# Fitting a minibinder to a RelE/ParE family toxin

The surface this binder covers combines a stretch of helix, strands bearing both basic and hydrophobic side chains, and neighbouring loops, including the end of the chain. It belongs to a bacterial RelE/ParE family toxin from a type II toxin-antitoxin system. All structures and binding outcomes here are computed, and none comes from a laboratory measurement.

Target sequence: MKLEISDIAKENLKKFNKKDYTKIKEKLIYLCDNYEIIKDSKNITSLVNFSNFYRYRISSDIRAVFQIKDDKITILILKIGHRKDIYK

Starting binder, a helical design of 68 residues: SRVRAEKIRIKSRLADFLEVAADRGLVSIGRRIIAAVEEDDLGRLRRRYRSLKRELKRAVAEQEAAAQ

Computed backbone of the complex, before any changes:
């Protein structure tokens, strides 16, 4: 799979400290390299009723929202943030 | 540029709205949010954003009232 980082996600990444940034980058690369193996794991959930949109758990309080693009080989990271901020 | 930065800011809020819509089963609103994220014109993007924000807040409030 190819990994693309959206402008939104690039701005999100600037807000993380160095330790979390390194972990996020490693986890996104892992997602891209191992998608077919981990797509059914507990760390990836679909956004119900919105095909090709998913949530990927990076840590206990950090997740990414991603889309598989129409080419079926590109993972586009749409946003990265803390789960708690979703409901505000 | 300021236009580009503003579009990124609005699309980030739309992505937050999509997660809310998905978690609440608001399918019609969610599909319109997905379409709005693809909008390239700032004026049209702002108009779609304002409409979707209003509709989402109303739908959530209606769900919360029904749960009481």
């Amino acid at each position: 799979m190819k990994l693309e980082i959206s402008d939104i996600a690039k701005e999100n990444l600037k807000k993380f400290n160095k330790k979390d940034y390194t972990k996020i980058k490693e986890k996104l690369i892992y997602l891209c390299d191992n998608y077919e193996i981990i797509k059914d794991s507990k760390n990836i959930t679909s956004l119900v009723n919105f095909s090709n949109f998913y949530r990927y758990r990076i840590s206990s309080d950090i997740r990414a929202v991603f889309q598989i693009k129409d080419d079926k080989i590109t993972i586009l990271i749409l946003k990265i943030g803390h789960r708690k901020d979703i409901y505000k | 540029s300021r236009v580009r930065a503003e579009k990124i800011r609005i699309k980030s809020r739309l992505a937050d709205f999509l997660e809310v819509a998905a978690d609440r089963g608001l399918v019609s609103i969610g599909r319109r949010i997905i379409a709005a994220v693809e909008e390239d014109d700032l004026g049209r993007l702002r108009r779609r954003y304002r409409s979707l924000k209003r509709e989402l807040k109303r739908a959530v409030a209606e769900q919360e009232a029904a749960a009481q």

Each mutant is made from the best design so far, called the incumbent, and compared with it. A substitution is carried forward only when its mutant becomes the incumbent. The starting binder holds that place first.

## The basic strands and the target helix

Binder D23, on helix 1, forms a salt bridge with target R55. What does D23L do?

Prediction: The substitution is predicted to diminish binding. The mutant has no reliable placement on the target, so its contacts are unknown. Leucine is close to aspartate in size but uncharged, which points to the lost pairing with R55.

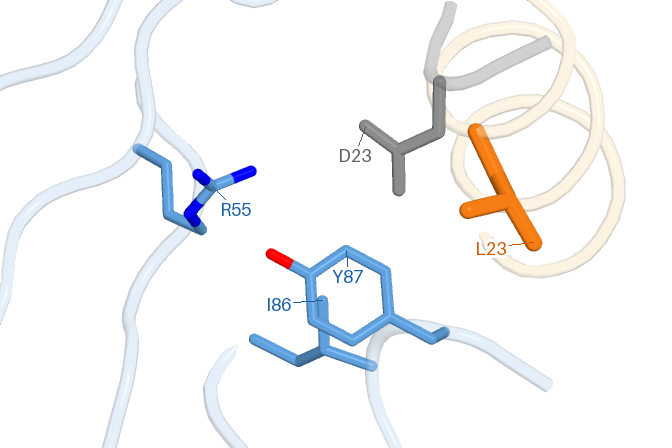
D23L is shown with the old side chain in gray, the new one in orange, and target R55, I86 and Y87 in blue. Each close-up shows one of several predicted models, with close polar atoms joined by dashes; a bond that most other predictions lack is treated as absent in the text.

Binder S12, also on helix 1, only grazes I8 in the target helix. How does S12F fare?

Prediction: Phenylalanine is expected to diminish binding, and the complex takes no dependable shape. A large aromatic ring may not fit the space available beside the target helix.

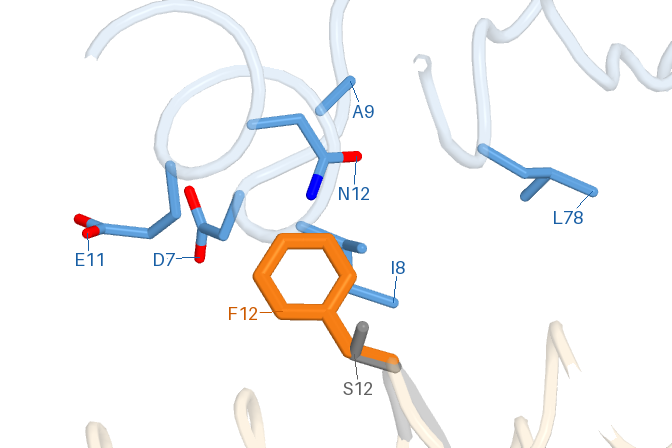
S12F is overlaid on the incumbent's pose near target D7, I8, E11, N12 and L78.

Back at binder D23, the salt-bridge partner of target R55, what follows from D23E?

Prediction: Computed binding is essentially unchanged, and the incumbent stays. E23 pairs with target R83 instead. Binder R13 gains hydrogen bonds to the backbone of target D85 and K88, and binder D16 meets R83, while binder E19 loses its salt bridge with target K79. The longer acid seems to trade one set of interactions for a comparable one.

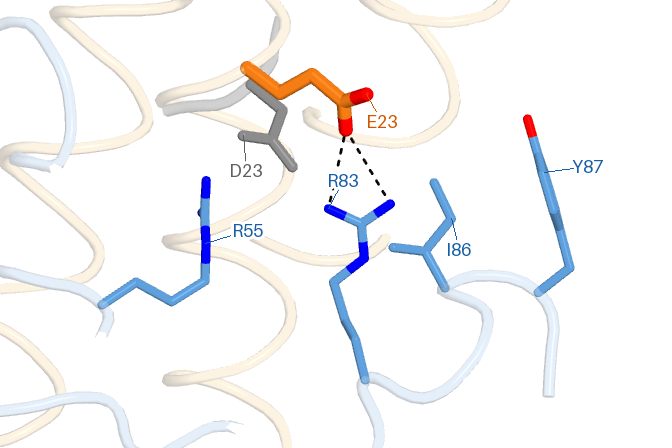
D23E appears with target R55, R83, I86 and Y87.

What if D23W puts tryptophan in place of that same aspartate facing target R55?

Prediction: This should diminish binding, according to the computation, and where the mutant sits is uncertain. Leucine and tryptophan both fall short while glutamate holds level, suggesting that negative charge matters more here than exact shape.

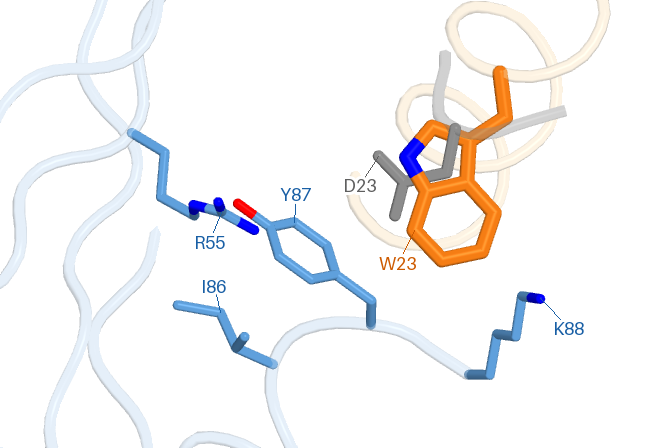
D23W is drawn beside target R55, I86, Y87 and K88.

## The L47 to F50 loop and the adjoining strands

Binder A22, on helix 1, rests against target L47 and F50. How does A22Q compare?

Prediction: Glutamine is predicted to diminish binding, with no trustworthy bound arrangement emerging. Alanine's methyl group probably suits this hydrophobic spot, where a longer, polar side chain would need both room and hydrogen-bond partners.

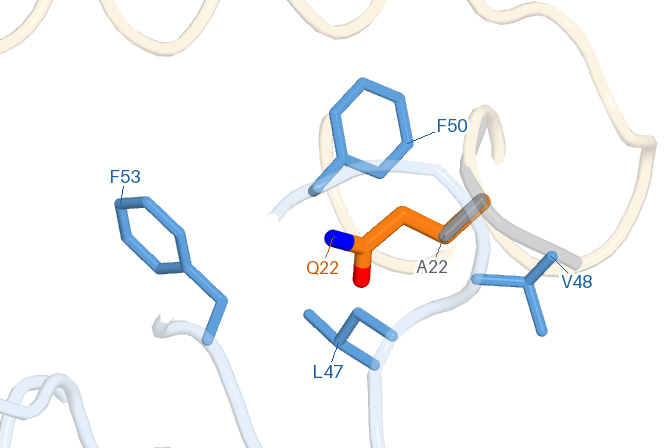
A22Q is superimposed on the incumbent's pose beside target L47, V48, F50 and F53.

Binder E19, on helix 1, forms salt bridges with target R55, R63 and K79 and touches V65. What is the effect of E19D?

Prediction: Modelled binding is diminished, and the new contacts cannot be assigned. Aspartate keeps the charge but is shorter by a methylene group, so reaching the basic cluster probably requires glutamate's length.

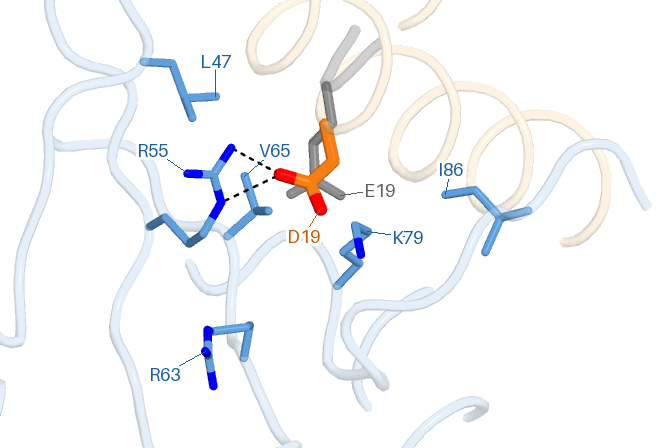
E19D is shown among target L47, R55, R63, V65 and K79.

On helix 2, binder V27 lies against target N49. Does V27T alter binding?

Prediction: Binding is predicted to stay about level, so valine is kept. Threonine, similar in shape, preserves the contact and adds a hydrogen bond to N49, while binder V20 meets target I86. The new bond may merely replace one that both partners could make with water.

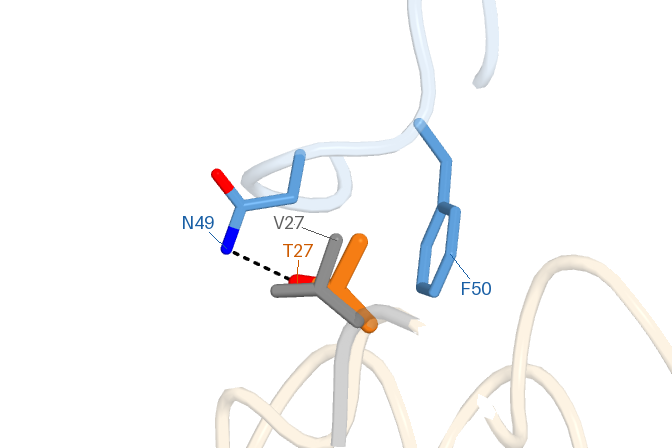
V27T appears next to target N49 and F50.

And what does V27P do to the same contact between binder V27 and target N49?

Prediction: Expected binding again hardly moves, and the incumbent stands. Proline still touches N49. Binder D16 gains contact with target K84, and binder F17 and V20 with target I86, although these additions bring no clear advantage. Position 27 appears tolerant, perhaps because it lies near the start of its helix, where proline is more easily accommodated.

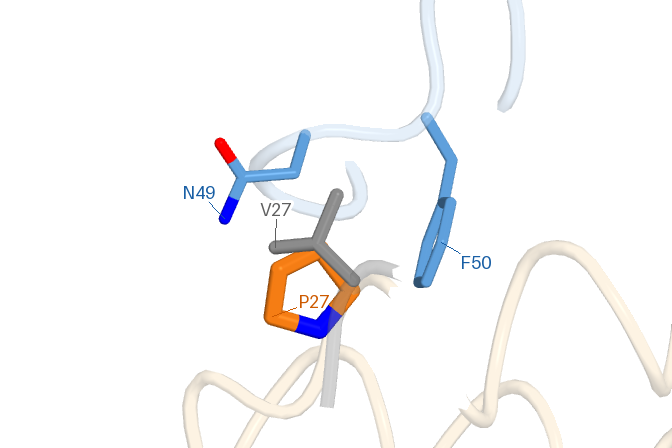
V27P is drawn with target N49 and F50.

Binder E19 reaches past target V65 to pair with R55, R63 and K79. What comes of E19W?

Prediction: Tryptophan is predicted to diminish binding, leaving the binder's position unresolved. Aromatic rings can stack with arginine, but this bulky one apparently cannot stand in for the salt bridges.

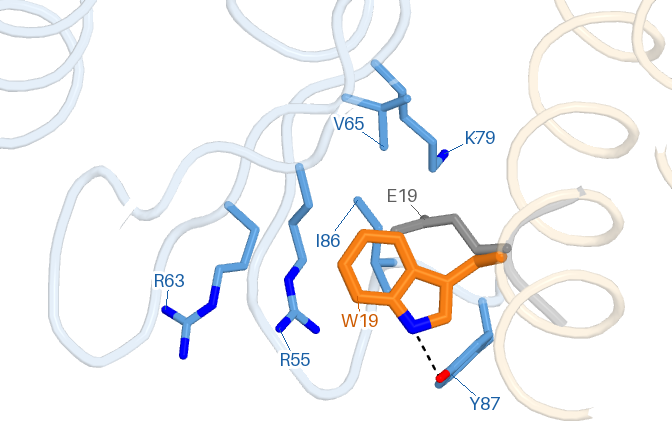
E19W is pictured with target R55, R63, V65, K79 and Y87.

Binder A15, on helix 1, sits against target K79. How does A15D perform?

Prediction: Despite the nearby lysine, aspartate is expected to diminish binding. No reliable complex is available to inspect. The site may face the hydrocarbon stem of K79, where burying a charge would be costly, and binder D16 and E19 could also repel another acid.

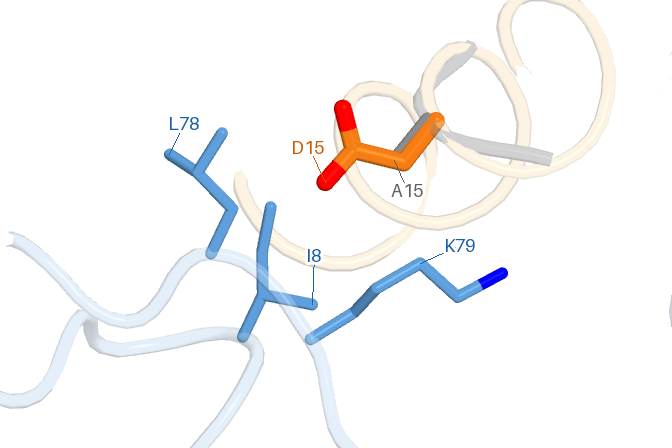
A15D is laid onto the incumbent's pose near target I8, L78 and K79.

What happens when E19T replaces the binder glutamate that bridges to target R55, R63 and K79?

Prediction: The modelled effect is diminished binding, without a well-defined docking position. Threonine is short and neutral, so it likely offers neither the reach nor the charge that these basic residues favor.

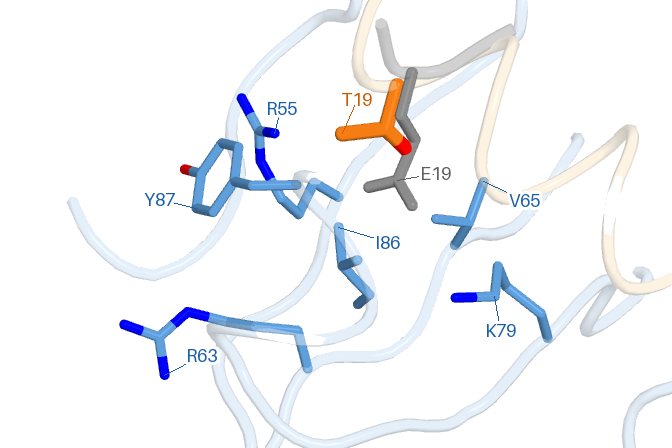
E19T is shown near target R55, R63, V65 and K79.

## The target's C-terminal loop and its helix

Binder K57, on helix 3, has no lasting contact with the target. What does K57R do?

Prediction: Arginine is predicted to boost binding, and this mutant becomes the incumbent. R57 hydrogen-bonds to the backbone of target I86 and lies against I86 and Y87. Elsewhere, binder R13 bonds to the backbone of target K88, binder D16 meets target K84, and binder F17 meets I86. Since the charge is unchanged, the gain plausibly comes from arginine's broad, flat guanidinium group helping to hold the target's terminal loop.

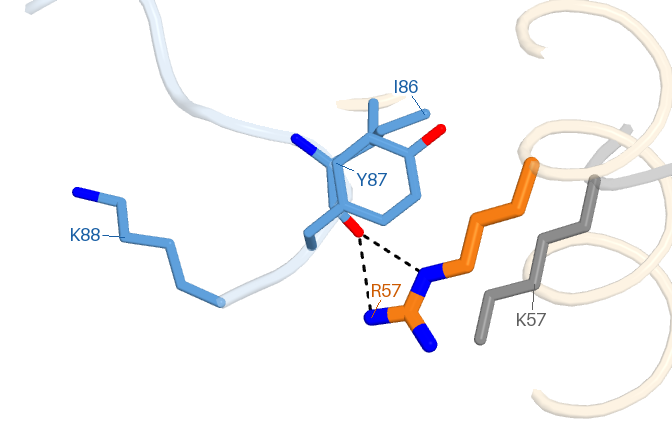
K57R appears beside target I86, Y87 and K88.

In the K57R incumbent, binder I8 on helix 1 contacts the target's D7, I8 and E11. How does I8H fare?

Prediction: Histidine diminishes predicted binding. It keeps contact with target D7 but loses target I8 and E11. The more polar ring probably covers this helical face less well than a branched hydrocarbon does.

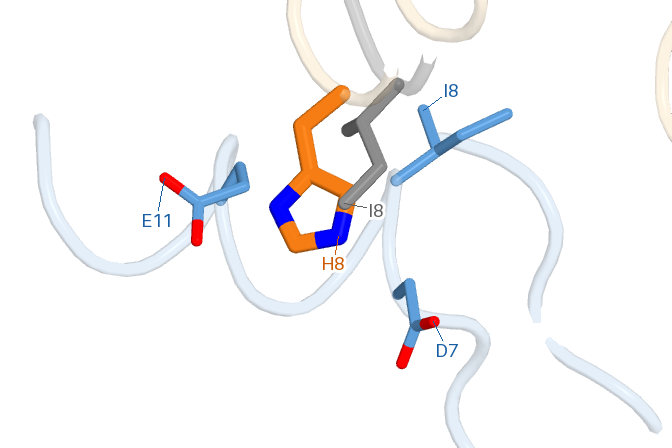
Binder substitution I8H is drawn with target D7, I8 and E11.

## The surface beneath binder helix 1

Binder A22 nestles against target L47 and F50. What is the result of A22E?

Prediction: Glutamate is predicted to diminish binding sharply, and no credible bound structure emerges. Together with A22Q, this suggests a tight, nonpolar site that rejects long polar side chains, perhaps especially charged ones.

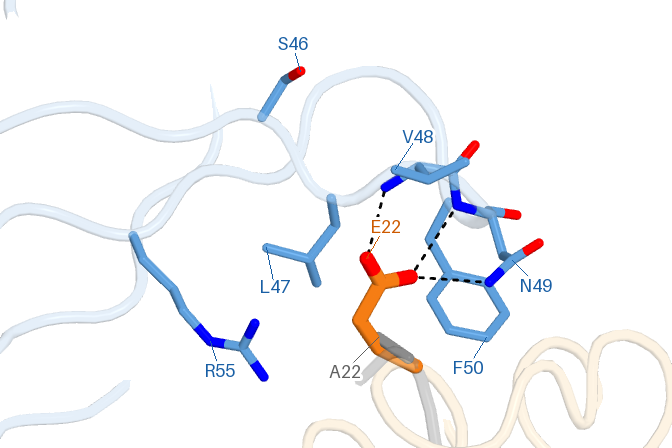
A22E is shown among target L47, V48, N49, F50 and R55.

Binder D16, on helix 1, forms a salt bridge with target K79 and touches K84. What does D16T bring?

Prediction: Computed binding is greatly diminished, and the mutant cannot be placed with confidence. Removing an acid from between lysines is the likely cost, and threonine's branching close to the backbone may also strain the helix.

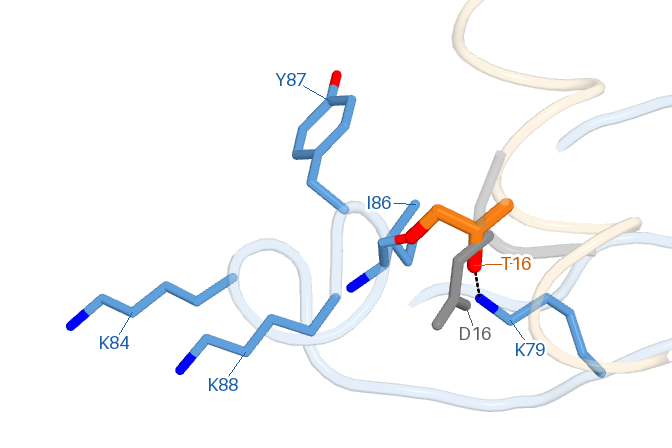
D16T appears with target K79, K84, I86, Y87 and K88.

How does D16S compare with the incumbent, whose aspartate engages target K79 and K84?

Prediction: Serine, too, is expected to diminish binding, though the drop is less severe. Its contacts remain undetermined. Both hydroxyl side chains lose to aspartate, so the missing charge is the simplest shared explanation.

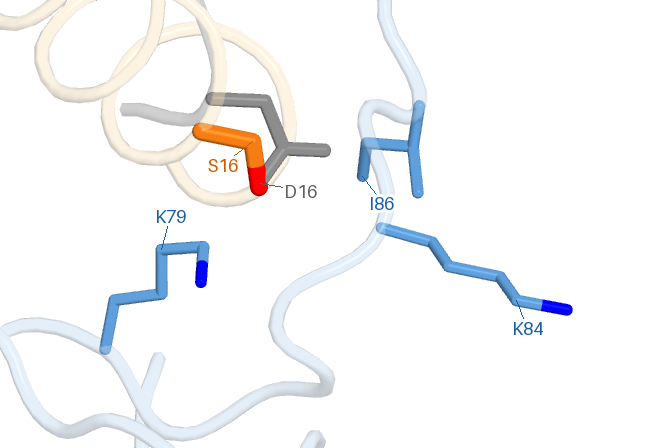
D16S is pictured beside target K79, K84 and I86.

Binder E19 still pairs with target R55, R63 and K79 and contacts V65. What about E19H?

Prediction: The substitution is predicted to diminish binding substantially, and the geometry of the complex is unclear. Histidine supplies no negative charge. With aspartate, tryptophan and threonine also falling short, the position seems to need glutamate's charge and length together.

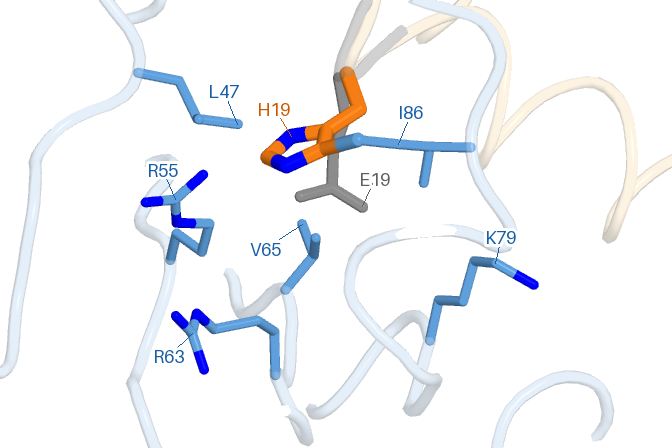
E19H is drawn among target L47, R55, R63, V65 and K79.

## Between the target helix and K79

In the incumbent, binder S12 only brushes target I8, N12 and K79. What follows from S12D?

Prediction: A boost in binding is predicted, making K57R+S12D the incumbent. D12 rests against target I8, hydrogen-bonds to N12, and makes both a salt bridge and a backbone hydrogen bond with K79.

Its neighbours rearrange. Binder D16 gains a salt bridge with target R63, and binder D16 and E19 both meet target R83. Meanwhile, D16 leaves target K84, E19 gives up its bridge to K79, and binder L56 leaves target I86. A compact acid seems to suit this polar site as phenylalanine does not, taking over E19's pairing with K79.

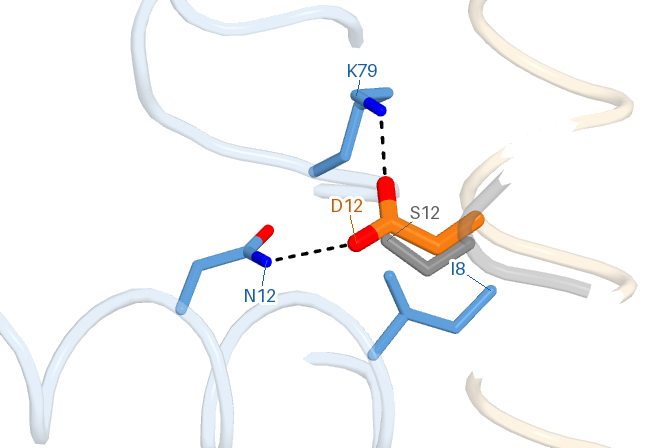
S12D is shown with target I8, N12 and K79.

Binder A15 presents its methyl group to target K79. How does A15L fare?

Prediction: Leucine is predicted to boost binding, and the substitution joins the incumbent. L15 keeps the K79 contact and also reaches target L78. Given the loss with aspartate, this looks like a hydrophobic space that alanine only partly fills.

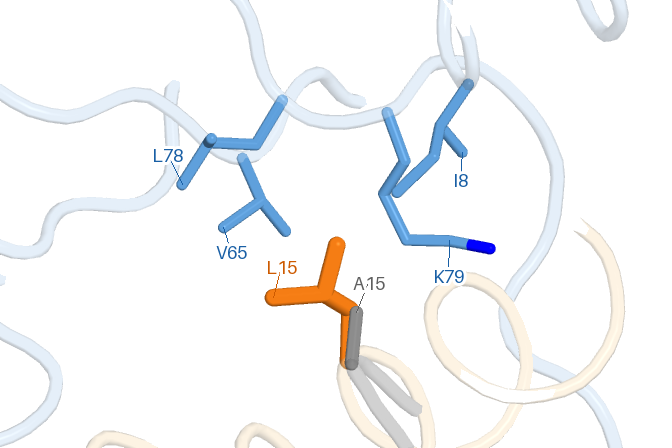
A15L appears among target I8, V65, L78 and K79.

## The whole interface

The best design overall is S12D+A15L+K57R. It is predicted to bind far better than the starting binder, and its interface is modelled with confidence.

Final sequence: SRVRAEKIRIKDRLLDFLEVAADRGLVSIGRRIIAAVEEDDLGRLRRRYRSLKRELRRAVAEQEAAAQ

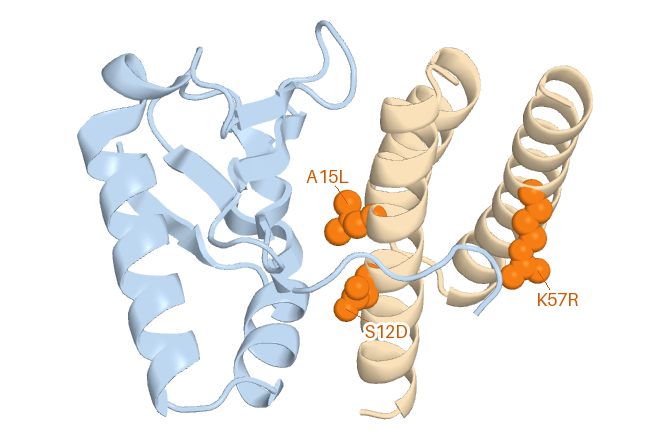
The final complex has the target in pale blue and the binder in pale orange, with side chains that differ from the start as orange spheres.

The predictions favor a binder whose helix 1 presents acids to the target's basic patch. Binder D12 pairs with target K79, D16 with R63 and K79, E19 with R55 and R63, and D23 with R55 and R83. Among the residues tried, aspartate is preferred at 12 and 16 and glutamate at 19, while either acid serves at 23.

Beside those charges, they favor nonpolar side chains sized to their sites: isoleucine at binder position 8 against the target helix, leucine at 15 against target L78 and K79, and alanine at 22 against target L47. On helix 3, arginine at 57 is preferred for engaging target I86 and Y87. Binder position 27 accepts valine, threonine or proline about equally. Binder R4, R13, F17, L18 and I34 also contact the target, but no mutant tests their importance.

The predictions argue against removing the charge at binder positions 16, 19 or 23, or shortening the acid at 19. They also disfavor histidine at 8, a bulky aromatic at 12, an acid at 15 and long polar side chains at 22. Even on this basic surface, an added acid appears useful only where it can reach a positive partner without intruding on a hydrophobic contact.